Tracing substitutions in a minibinder against a CENP-V/GFA protein

The starting design was an 80-residue minibinder with three helices, modelled against a CENP-V/GFA domain-containing protein from Myxococcia, possibly just one domain of it. Its second helix lay across the target's strands and loops, with the first and third helices adding contacts on either side. All structures and binding effects here were predictions from a model, not measurements.

Target sequence: MFGSCRAGRVAWSPSEGSPYLEKSTTTGGCLCGDVKYEIDGSISPIWLCHCSKCRRRTGSAFHASAVCSPDLFRWVSGEDSIQEYEDTPGYKVRFCPRCGSPVPSYLEQFGLVFLHVGALDGDPGRQIDHHIFVGSKAPWFAITDGHPQYHEHKPRQG

Starting design: DFIRYFVRQLRELIEAYERNKDQPEDSEEQKKYIKAAIENRQYFADIAYDFYYENGLSEEEQEELEYLLEKLAEIAEELQ

The predicted pose of the binder on its target:
Amino acid sequence: MFGSCRAGRVAWSPSEGSPYLEKSTTTGGCLCGDVKYEIDGSISPIWLCHCSKCRRRTGSAFHASAVCSPDLFRWVSGEDSIQEYEDTPGYKVRFCPRCGSPVPSYLEQFGLVFLHVGALDGDPGRQIDHHIFVGSKAPWFAITDGHPQYHEHKPRQG
Amino acid sequence: DFIRYFVRQLRELIEAYERNKDQPEDSEEQKKYIKAAIENRQYFADIAYDFYYENGLSEEEQEELEYLLEKLAEIAEELQ
Repeated sequence: MFGSCRAGRVAWSPSEGSPYLEKSTTTGGCLCGDVKYEIDGSISPIWLCHCSKCRRRTGSAFHASAVCSPDLFRWVSGEDSIQEYEDTPGYKVRFCPRCGSPVPSYLEQFGLVFLHVGALDGDPGRQIDHHIFVGSKAPWFAITDGHPQYHEHKPRQG
Repeated sequence: DFIRYFVRQLRELIEAYERNKDQPEDSEEQKKYIKAAIENRQYFADIAYDFYYENGLSEEEQEELEYLLEKLAEIAEELQ
């Protein structure tokens, strides 16, 4: 539970939350606690989307995004209360109606679950991989990490 | 499996667009609706491709998805 390290740069103890364990469970939820979910396994690398829709829906400089397999995802509580707003065809915003927090969406046509990484508890075991739509970046925000920046979409790996 | 469903959904979207783009009855509102659907699908399709690519795609699956995603991108360009 507690790492033995208080010296900053020293890694946590191998006997505690080892990344070499077979599985890890990441939890997440809305602000008020009505909606809770779990991811039992890996998520994708995290990307930061700077497009104007992502900035509006978060009220932030970007959306921190990831996906996971539906096989790894489950609602713990509050699923029946979730509401949805469709801005344009195929762009859906799901949220807790009590507190307004965004909650995961099924990308049914793609067989994936779309995650709001900022709502996850603890460390999901993945890092920021890249930025997309930096052509729409908030003018008051500076990207200072060394990760790749794409004007629109990331080029495919194939 | 999810990959075959993904391929089918992309193919059906492209085919539906191509059948309907020459329909004289389409209102400007309907055309804007279709444009938004194409653009939103393109965004998530690339995300899905990268996810499945990292988890392993057969050569056949990769070729088909790349073809369909290129077609989708061409359609999105036409609509700008």

The binder's Phe44 and Phe51 rested on largely hydrophobic target residues, its Asn40 hydrogen-bonded to the target around Pro89, and its Asp46 and Asp50 paired with the target's Arg156 and Lys154. Each trial altered the working design, meaning the best-ranked sequence so far. Substituted residues always belong to the binder, and their contact partners to the target.

The first trial combined Gln42Leu, Ile47Asn and Leu69Ile. Gln42 had grazed His153, Ile47 had packed on Trp47, and Leu69 had rested against Arg156. Predicted affinity decreased. Leu42 and Ile69 both met Arg156, while Asn47 stayed on Trp47 and hydrogen-bonded to His130. The binder shifted and its Asn40 lost its hydrogen bonds to Thr88 and Pro89, which may have outweighed the new bond.

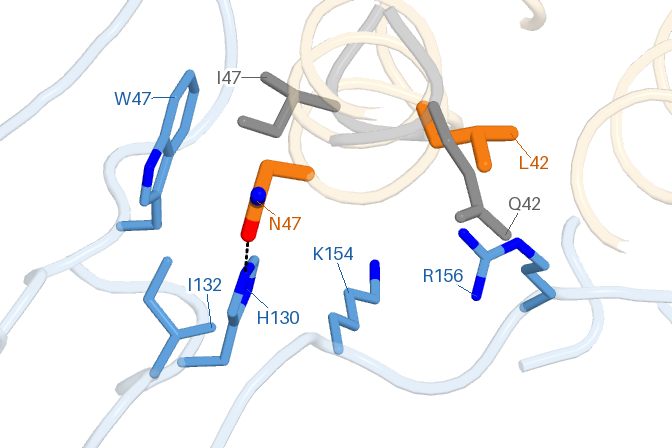
Ile47Asn and Gln42Leu near Trp47, His130 and Arg156, with old side chains gray, new ones orange and target residues blue. Throughout, dashed lines are the polar contacts of just the one model drawn; the text goes by what most predictions agree on, which may be fewer bonds.

The second trial introduced Arg4Ala, Phe44Ile and Glu70Asp. Arg4 had no lasting target contact and Glu70 only brushed Arg156, but Phe44 sat against Leu107, Phe110 and Phe114. The variant ranked far lower, and the model could not place it reliably. Removing an aromatic ring from that hydrophobic cluster was the likeliest cause, though the three changes were not separated here.

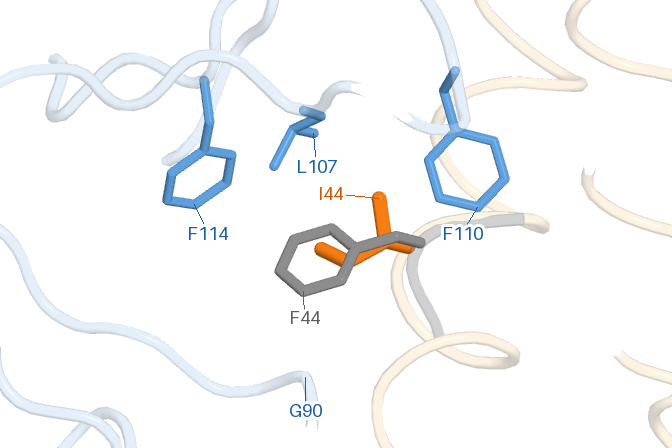
Phe44Ile beside the target's Leu107, Phe110 and Phe114.

Glu39Gly, Ile47Asn and Glu70Asp came next. Glu39 had no persistent partner, Ile47 lay on Trp47, and Glu70 was at the fringe of Arg156. The calculation strongly disfavored the combination and gave no dependable pose. Glycine could have destabilized the second helix, or asparagine could have suited the tryptophan surface poorly.

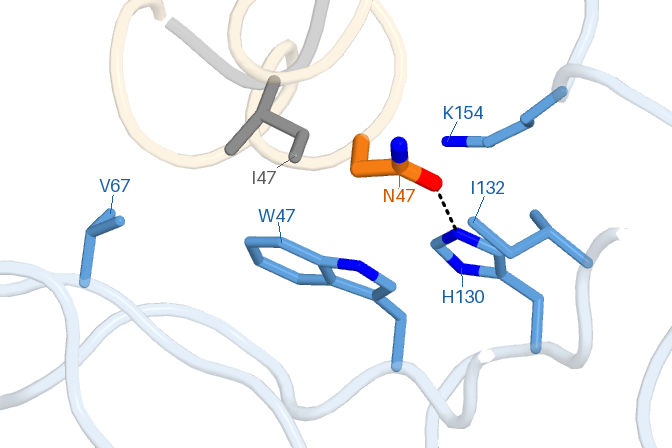
Ile47Asn among the target's Trp47, Val67 and His130.

The fourth trial joined Phe2Leu to Gln42Leu and Ile47Asn. Phe2 had covered Pro70 and Gly111, with Gln42 just reaching His153 and Ile47 on Trp47. This variant scored below the working design. Leu2 retained only Pro70, Leu42 skimmed Arg156, and Asn47 touched Trp47 and Ile132 while bonding to His130. The binder's Tyr43 lost Cys49 and Phe133, and its Asn40 lost Thr88, suggesting a disturbed fit along the central helix.

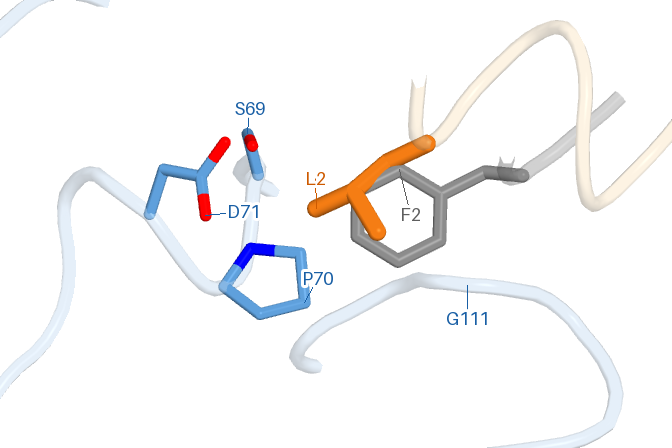
Phe2Leu near the target's Pro70 and Gly111.

Tyr52Thr was tried alone, replacing a side chain that hydrogen-bonded to the backbone of Phe110 and Gly111 and packed on Leu112. It was a much poorer predicted binder, with no credible placement. Threonine also has a hydroxyl, but it was probably too short to reach those backbone atoms or cover the leucine.

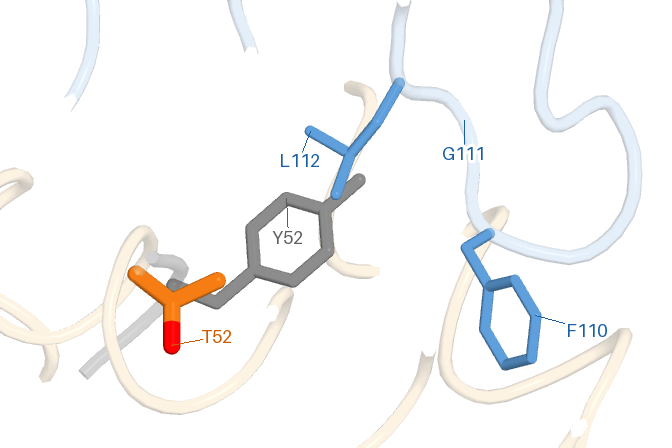
Tyr52Thr beside the target's Phe110, Gly111 and Leu112.

The sixth trial was Asn40Phe. The asparagine had bonded to Thr88 and the Pro89 backbone while lying against Gly90 and Tyr91. Predicted affinity fell sharply, and the pose became uncertain. A phenyl ring cannot make those hydrogen bonds, and its added bulk apparently offered no adequate replacement.

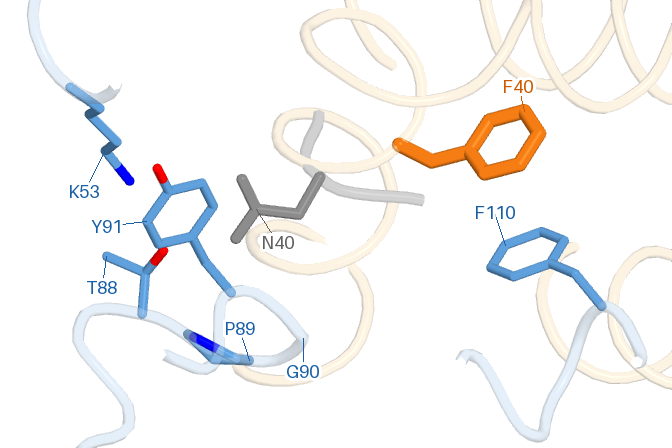
Asn40Phe near the target's Thr88, Pro89, Gly90 and Tyr91.

Tyr49Ser shortened a residue that had packed against Arg156. The variant ranked far lower and could not be docked with confidence. An aromatic face can shelter an arginine's long side chain and attract its charged end, and serine presumably lost that support.

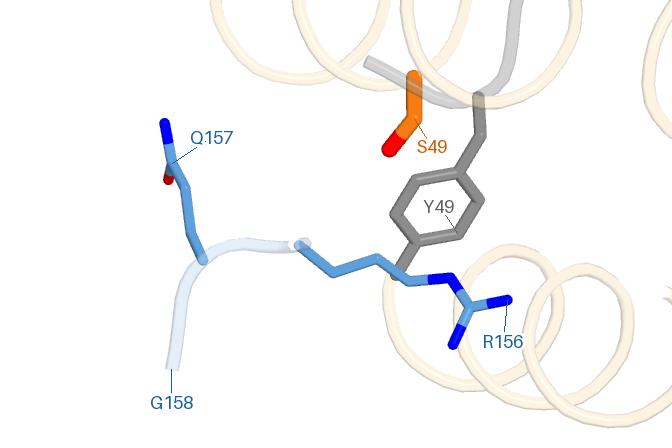
Tyr49Ser beside the target's Arg156, Gln157 and Gly158.

The eighth trial brought together Tyr33Arg, Glu66His and Leu69Lys. Tyr33 had rested on Pro89, Glu66 had lightly touched Arg156 and Gly158, and Leu69 had packed on Arg156. The set was heavily disfavored by the calculation, leaving no trustworthy pose. Removing an acid and adding a lysine near Arg156 may have created repulsion, although losing the ring on Pro89 could also have mattered.

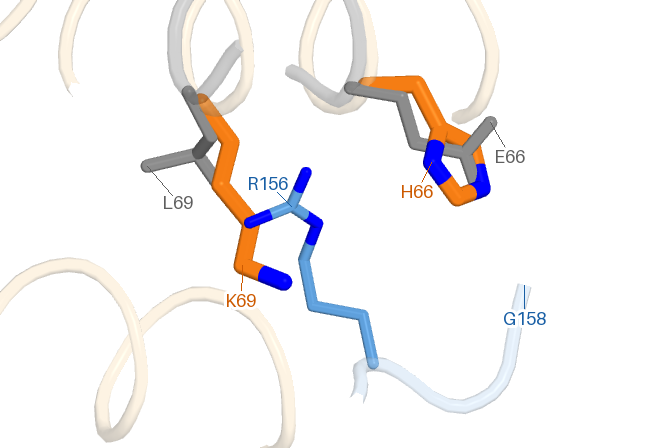
Glu66His and Leu69Lys near the target's Arg156 and Gly158.

Asn40Gln lengthened by one carbon the amide that bonded to Thr88 and Pro89. It scored far below the working design. Gln40 still lay against Gly90 and Tyr91, but bonded to the Gly90 backbone in place of the original partners. The site therefore seemed to depend on the amide's exact reach as well as its polarity.

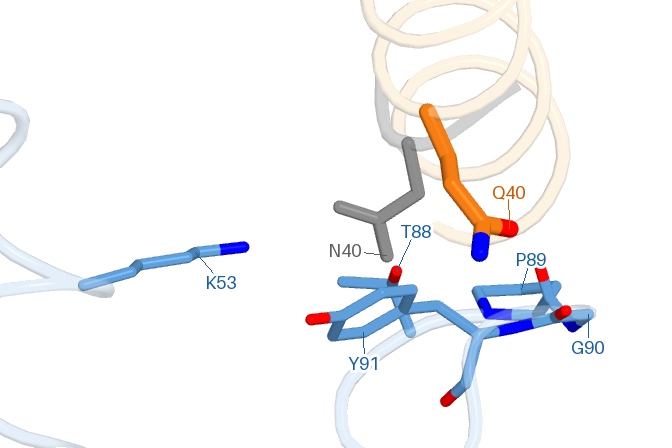
Asn40Gln among the target's Thr88, Pro89, Gly90 and Tyr91.

The tenth trial isolated Phe44Ile, at the position contacting Leu107, Phe110 and Phe114. Predicted affinity decreased steeply, and no convincing pose emerged. This substitution was thus sufficient to account for the second trial's result. Isoleucine is hydrophobic too, but its short, branched shape probably could not fill the space of a flat ring.

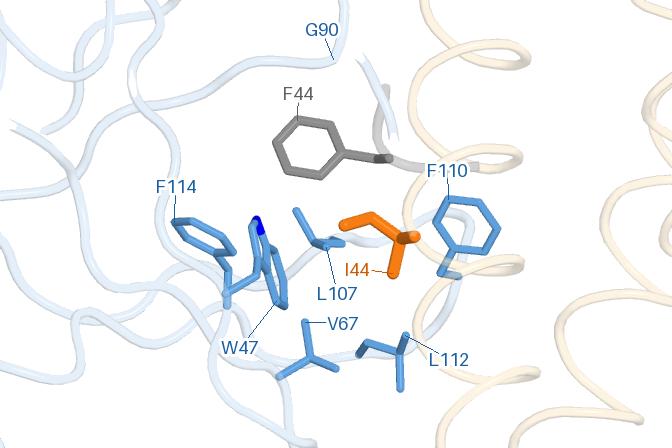
Phe44Ile with the target's Leu107, Phe110, Leu112 and Phe114.

Phe2Leu was then tested by itself, replacing the ring on Pro70 and Gly111. The ranking was essentially unchanged, and the starting sequence remained the working design. Leu2 only grazed Gly111, and the binder's Phe51 and Glu54 lost contact with Ser44 and Pro45, respectively. These peripheral contacts seemed to count for little, which pointed toward the other two substitutions in the fourth trial.

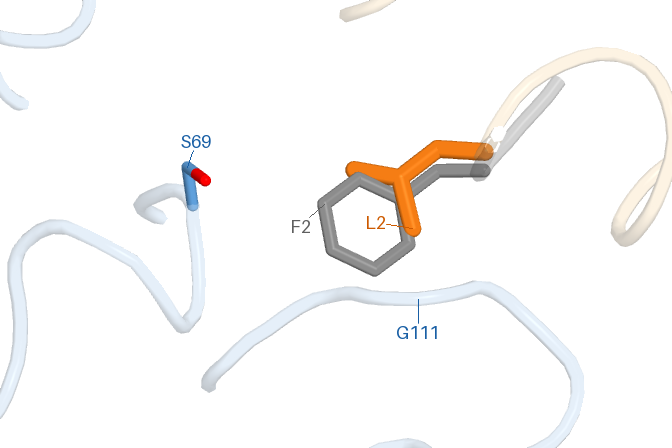
Phe2Leu near the target's Ser69 and Gly111.

The twelfth trial combined Gln9Gly, Arg41Ala and Glu66Asn. Gln9 had packed on Gln109, Arg41 on Gln109 and Phe110, and Glu66 had just reached Arg156 and Gly158. Predicted affinity increased, and all three entered the working design. Gly9 hydrogen-bonded to Gln109 through its backbone, Ala41 barely met Phe110, and Asn66 bonded to Arg156. Smaller side chains may have let the binder settle closer around Gln109, but no single change could be credited.

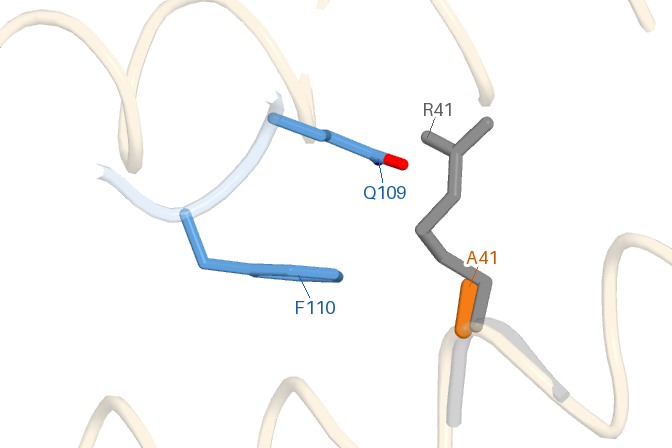
Arg41Ala beside the target's Gln109 and Phe110.

On this new background, Asp50Phe replaced the acid that formed a salt bridge with Lys154. The variant ranked lower and was set aside. Phe50 packed on Pro45, while the binder's Glu70 gained a salt bridge to Arg156 and its Tyr53 lost Gln157. The new contacts apparently did not repay the loss of the lysine's charged partner.

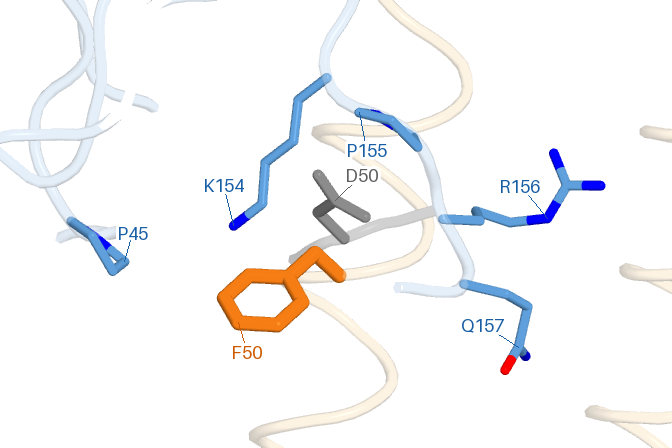
Asp50Phe near the target's Pro45 and Lys154.

Asp46Thr altered the neighboring acid, which formed a salt bridge with Arg156. The calculation favored it, and Thr46 was carried forward. The threonine packed on His153, as the binder's Gln42 now did too, and contact with Pro89 passed from the binder's Ala36 to Ala37. This salt bridge may have been dispensable because Arg156 had other partners, including Tyr49 and Asn66, leaving a compact side chain free to fit against the histidine.

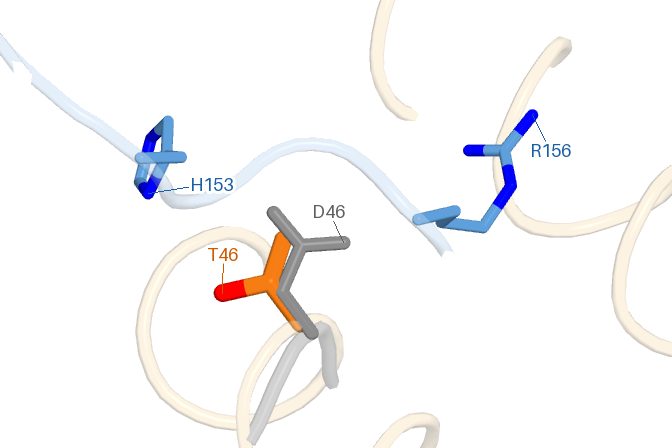
Asp46Thr near the target's His153 and Arg156.

The fifteenth trial applied Ile47Asn alone to the updated working design, where Ile47 touched both Trp47 and Val67. The result was a far poorer predicted binder. Asn47 again contacted Trp47 and Ile132 and bonded to His130, but it left Val67, and the binder's Phe6 lost a backbone hydrogen bond with Gln109. Burying an amide on this hydrophobic surface probably cost more than the histidine bond returned, consistent with every earlier variant containing it.

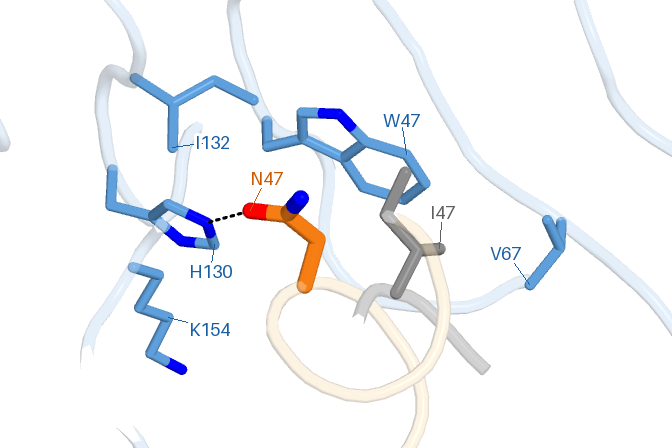
Ile47Asn among the target's Trp47, Val67, His130 and Ile132.

Tyr5Glu, Phe6His and Thr46Met followed. Tyr5 had skimmed Glu108, Gln109 and Gly111, Phe6 had packed on Phe110 and bonded backbone to backbone with Gln109, and Thr46 had rested on His153. The trio scored far below the working design. Glu5 made no lasting contact, His6 lay along Gln109 to Gly111 and bonded to the Gly111 backbone, and Met46 reached His153 and Arg156. The binder's Ile47 lost Val67. An acid near Glu108 or a more polar ring on Phe110 might have hurt, but the contacts gave no clear explanation.

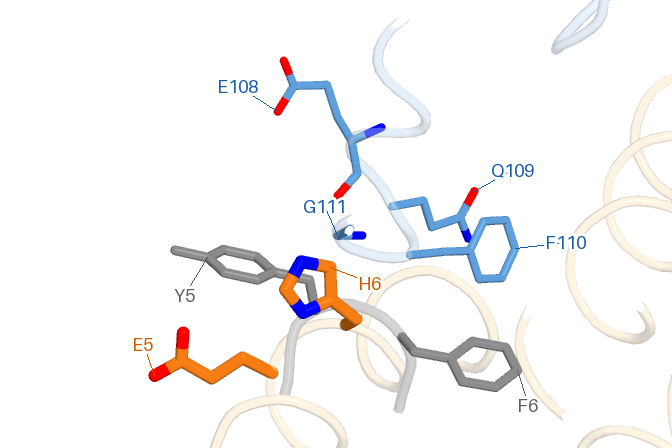
Phe6His and Tyr5Glu beside the target's Glu108, Gln109, Phe110 and Gly111.

The seventeenth trial made Asn40Phe, Phe44Ile and Glu77Lys together. Asn40 had held Thr88 and Pro89, Phe44 had contacted Tyr91, Leu107, Phe110 and Phe114, and Glu77 had no regular partner. Predicted affinity decreased. In a shifted pose, Phe40 took over Tyr91 and Leu107, Ile44 touched Phe110 and Leu112, and Lys77 stayed clear. The new ring may have partly filled the space vacated at position 44, without replacing the lost hydrogen bonds.

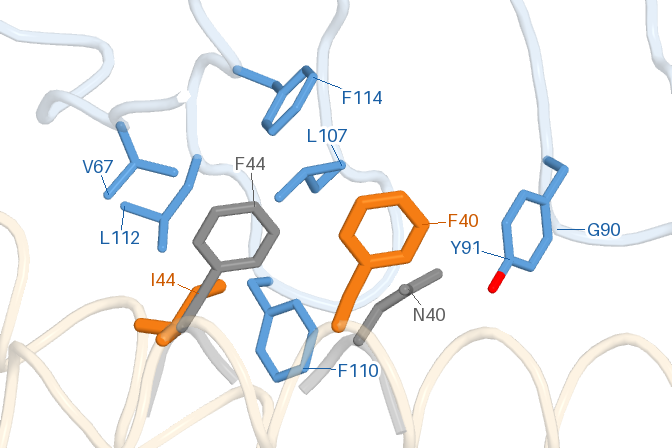
Asn40Phe and Phe44Ile among the target's Tyr91, Leu107, Phe110 and Leu112.

Another trial combined Asn40Phe, Ile47Asn and Ala48Ser. The original residues had bonded to Thr88 and Pro89, packed on Trp47 and Val67, and rested on Phe110, respectively. The variant ranked far lower. The binder shifted, with Phe40 against Gly90, Tyr91, Leu107 and Phe110, Asn47 bonded to His130, and Ser48 barely reaching Val67 and Leu112. The first two substitutions had each been disfavored alone, so the serine's own effect remained unclear.

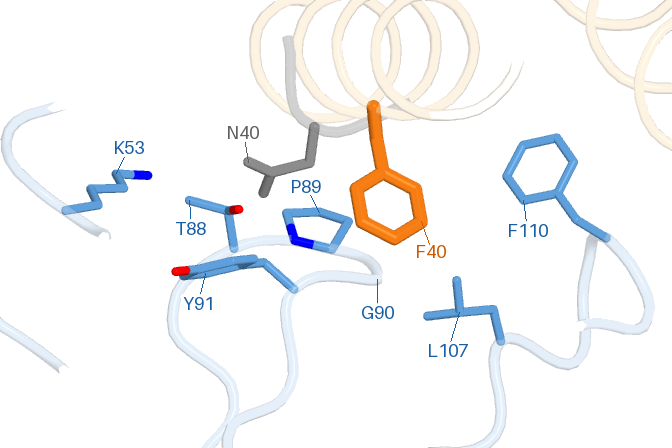
Asn40Phe near the target's Thr88, Pro89, Tyr91 and Phe110.

The best design overall came from the fourteenth trial and carried Gln9Gly, Arg41Ala, Asp46Thr and Glu66Asn. It ranked far above the start, with a confidently predicted interface.

Final design: DFIRYFVRGLRELIEAYERNKDQPEDSEEQKKYIKAAIENAQYFATIAYDFYYENGLSEEEQEELNYLLEKLAEIAEELQ

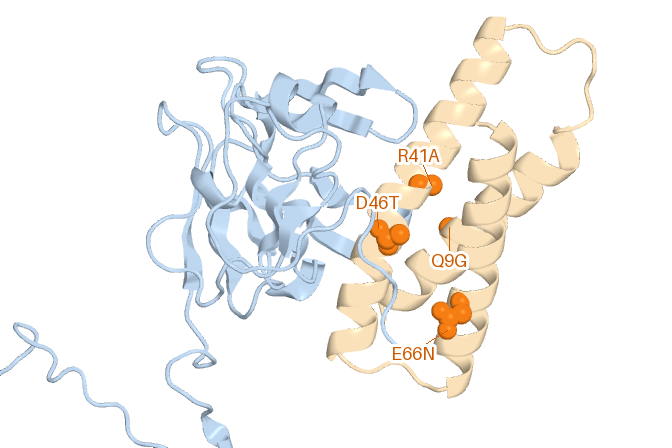
The final complex, with the target pale blue, the binder pale orange and side chains that differ from the start as orange spheres.

For this target, the predictions favored a hydrophobic center on the binder's second helix: Phe44 against Leu107, Phe110 and Phe114, and Ile47 against Trp47 and Val67, flanked by Tyr43 and Phe51, which were never varied. Around it they favored precise partners, namely Asn40 for Thr88 and Pro89, Tyr52 for the backbone of Phe110 and Gly111, Tyr49 against Arg156, and Asp50 opposite Lys154. Threonine was preferred to aspartate at position 46, Gly9, Ala41 and Asn66 were favored as a group, and position 2 tolerated leucine. The changes to avoid, according to the calculations, were shrinking the aromatics at 44, 49 or 52, enlarging Asn40, putting an amide at 47, and trading the acid at 50 for a hydrophobic ring.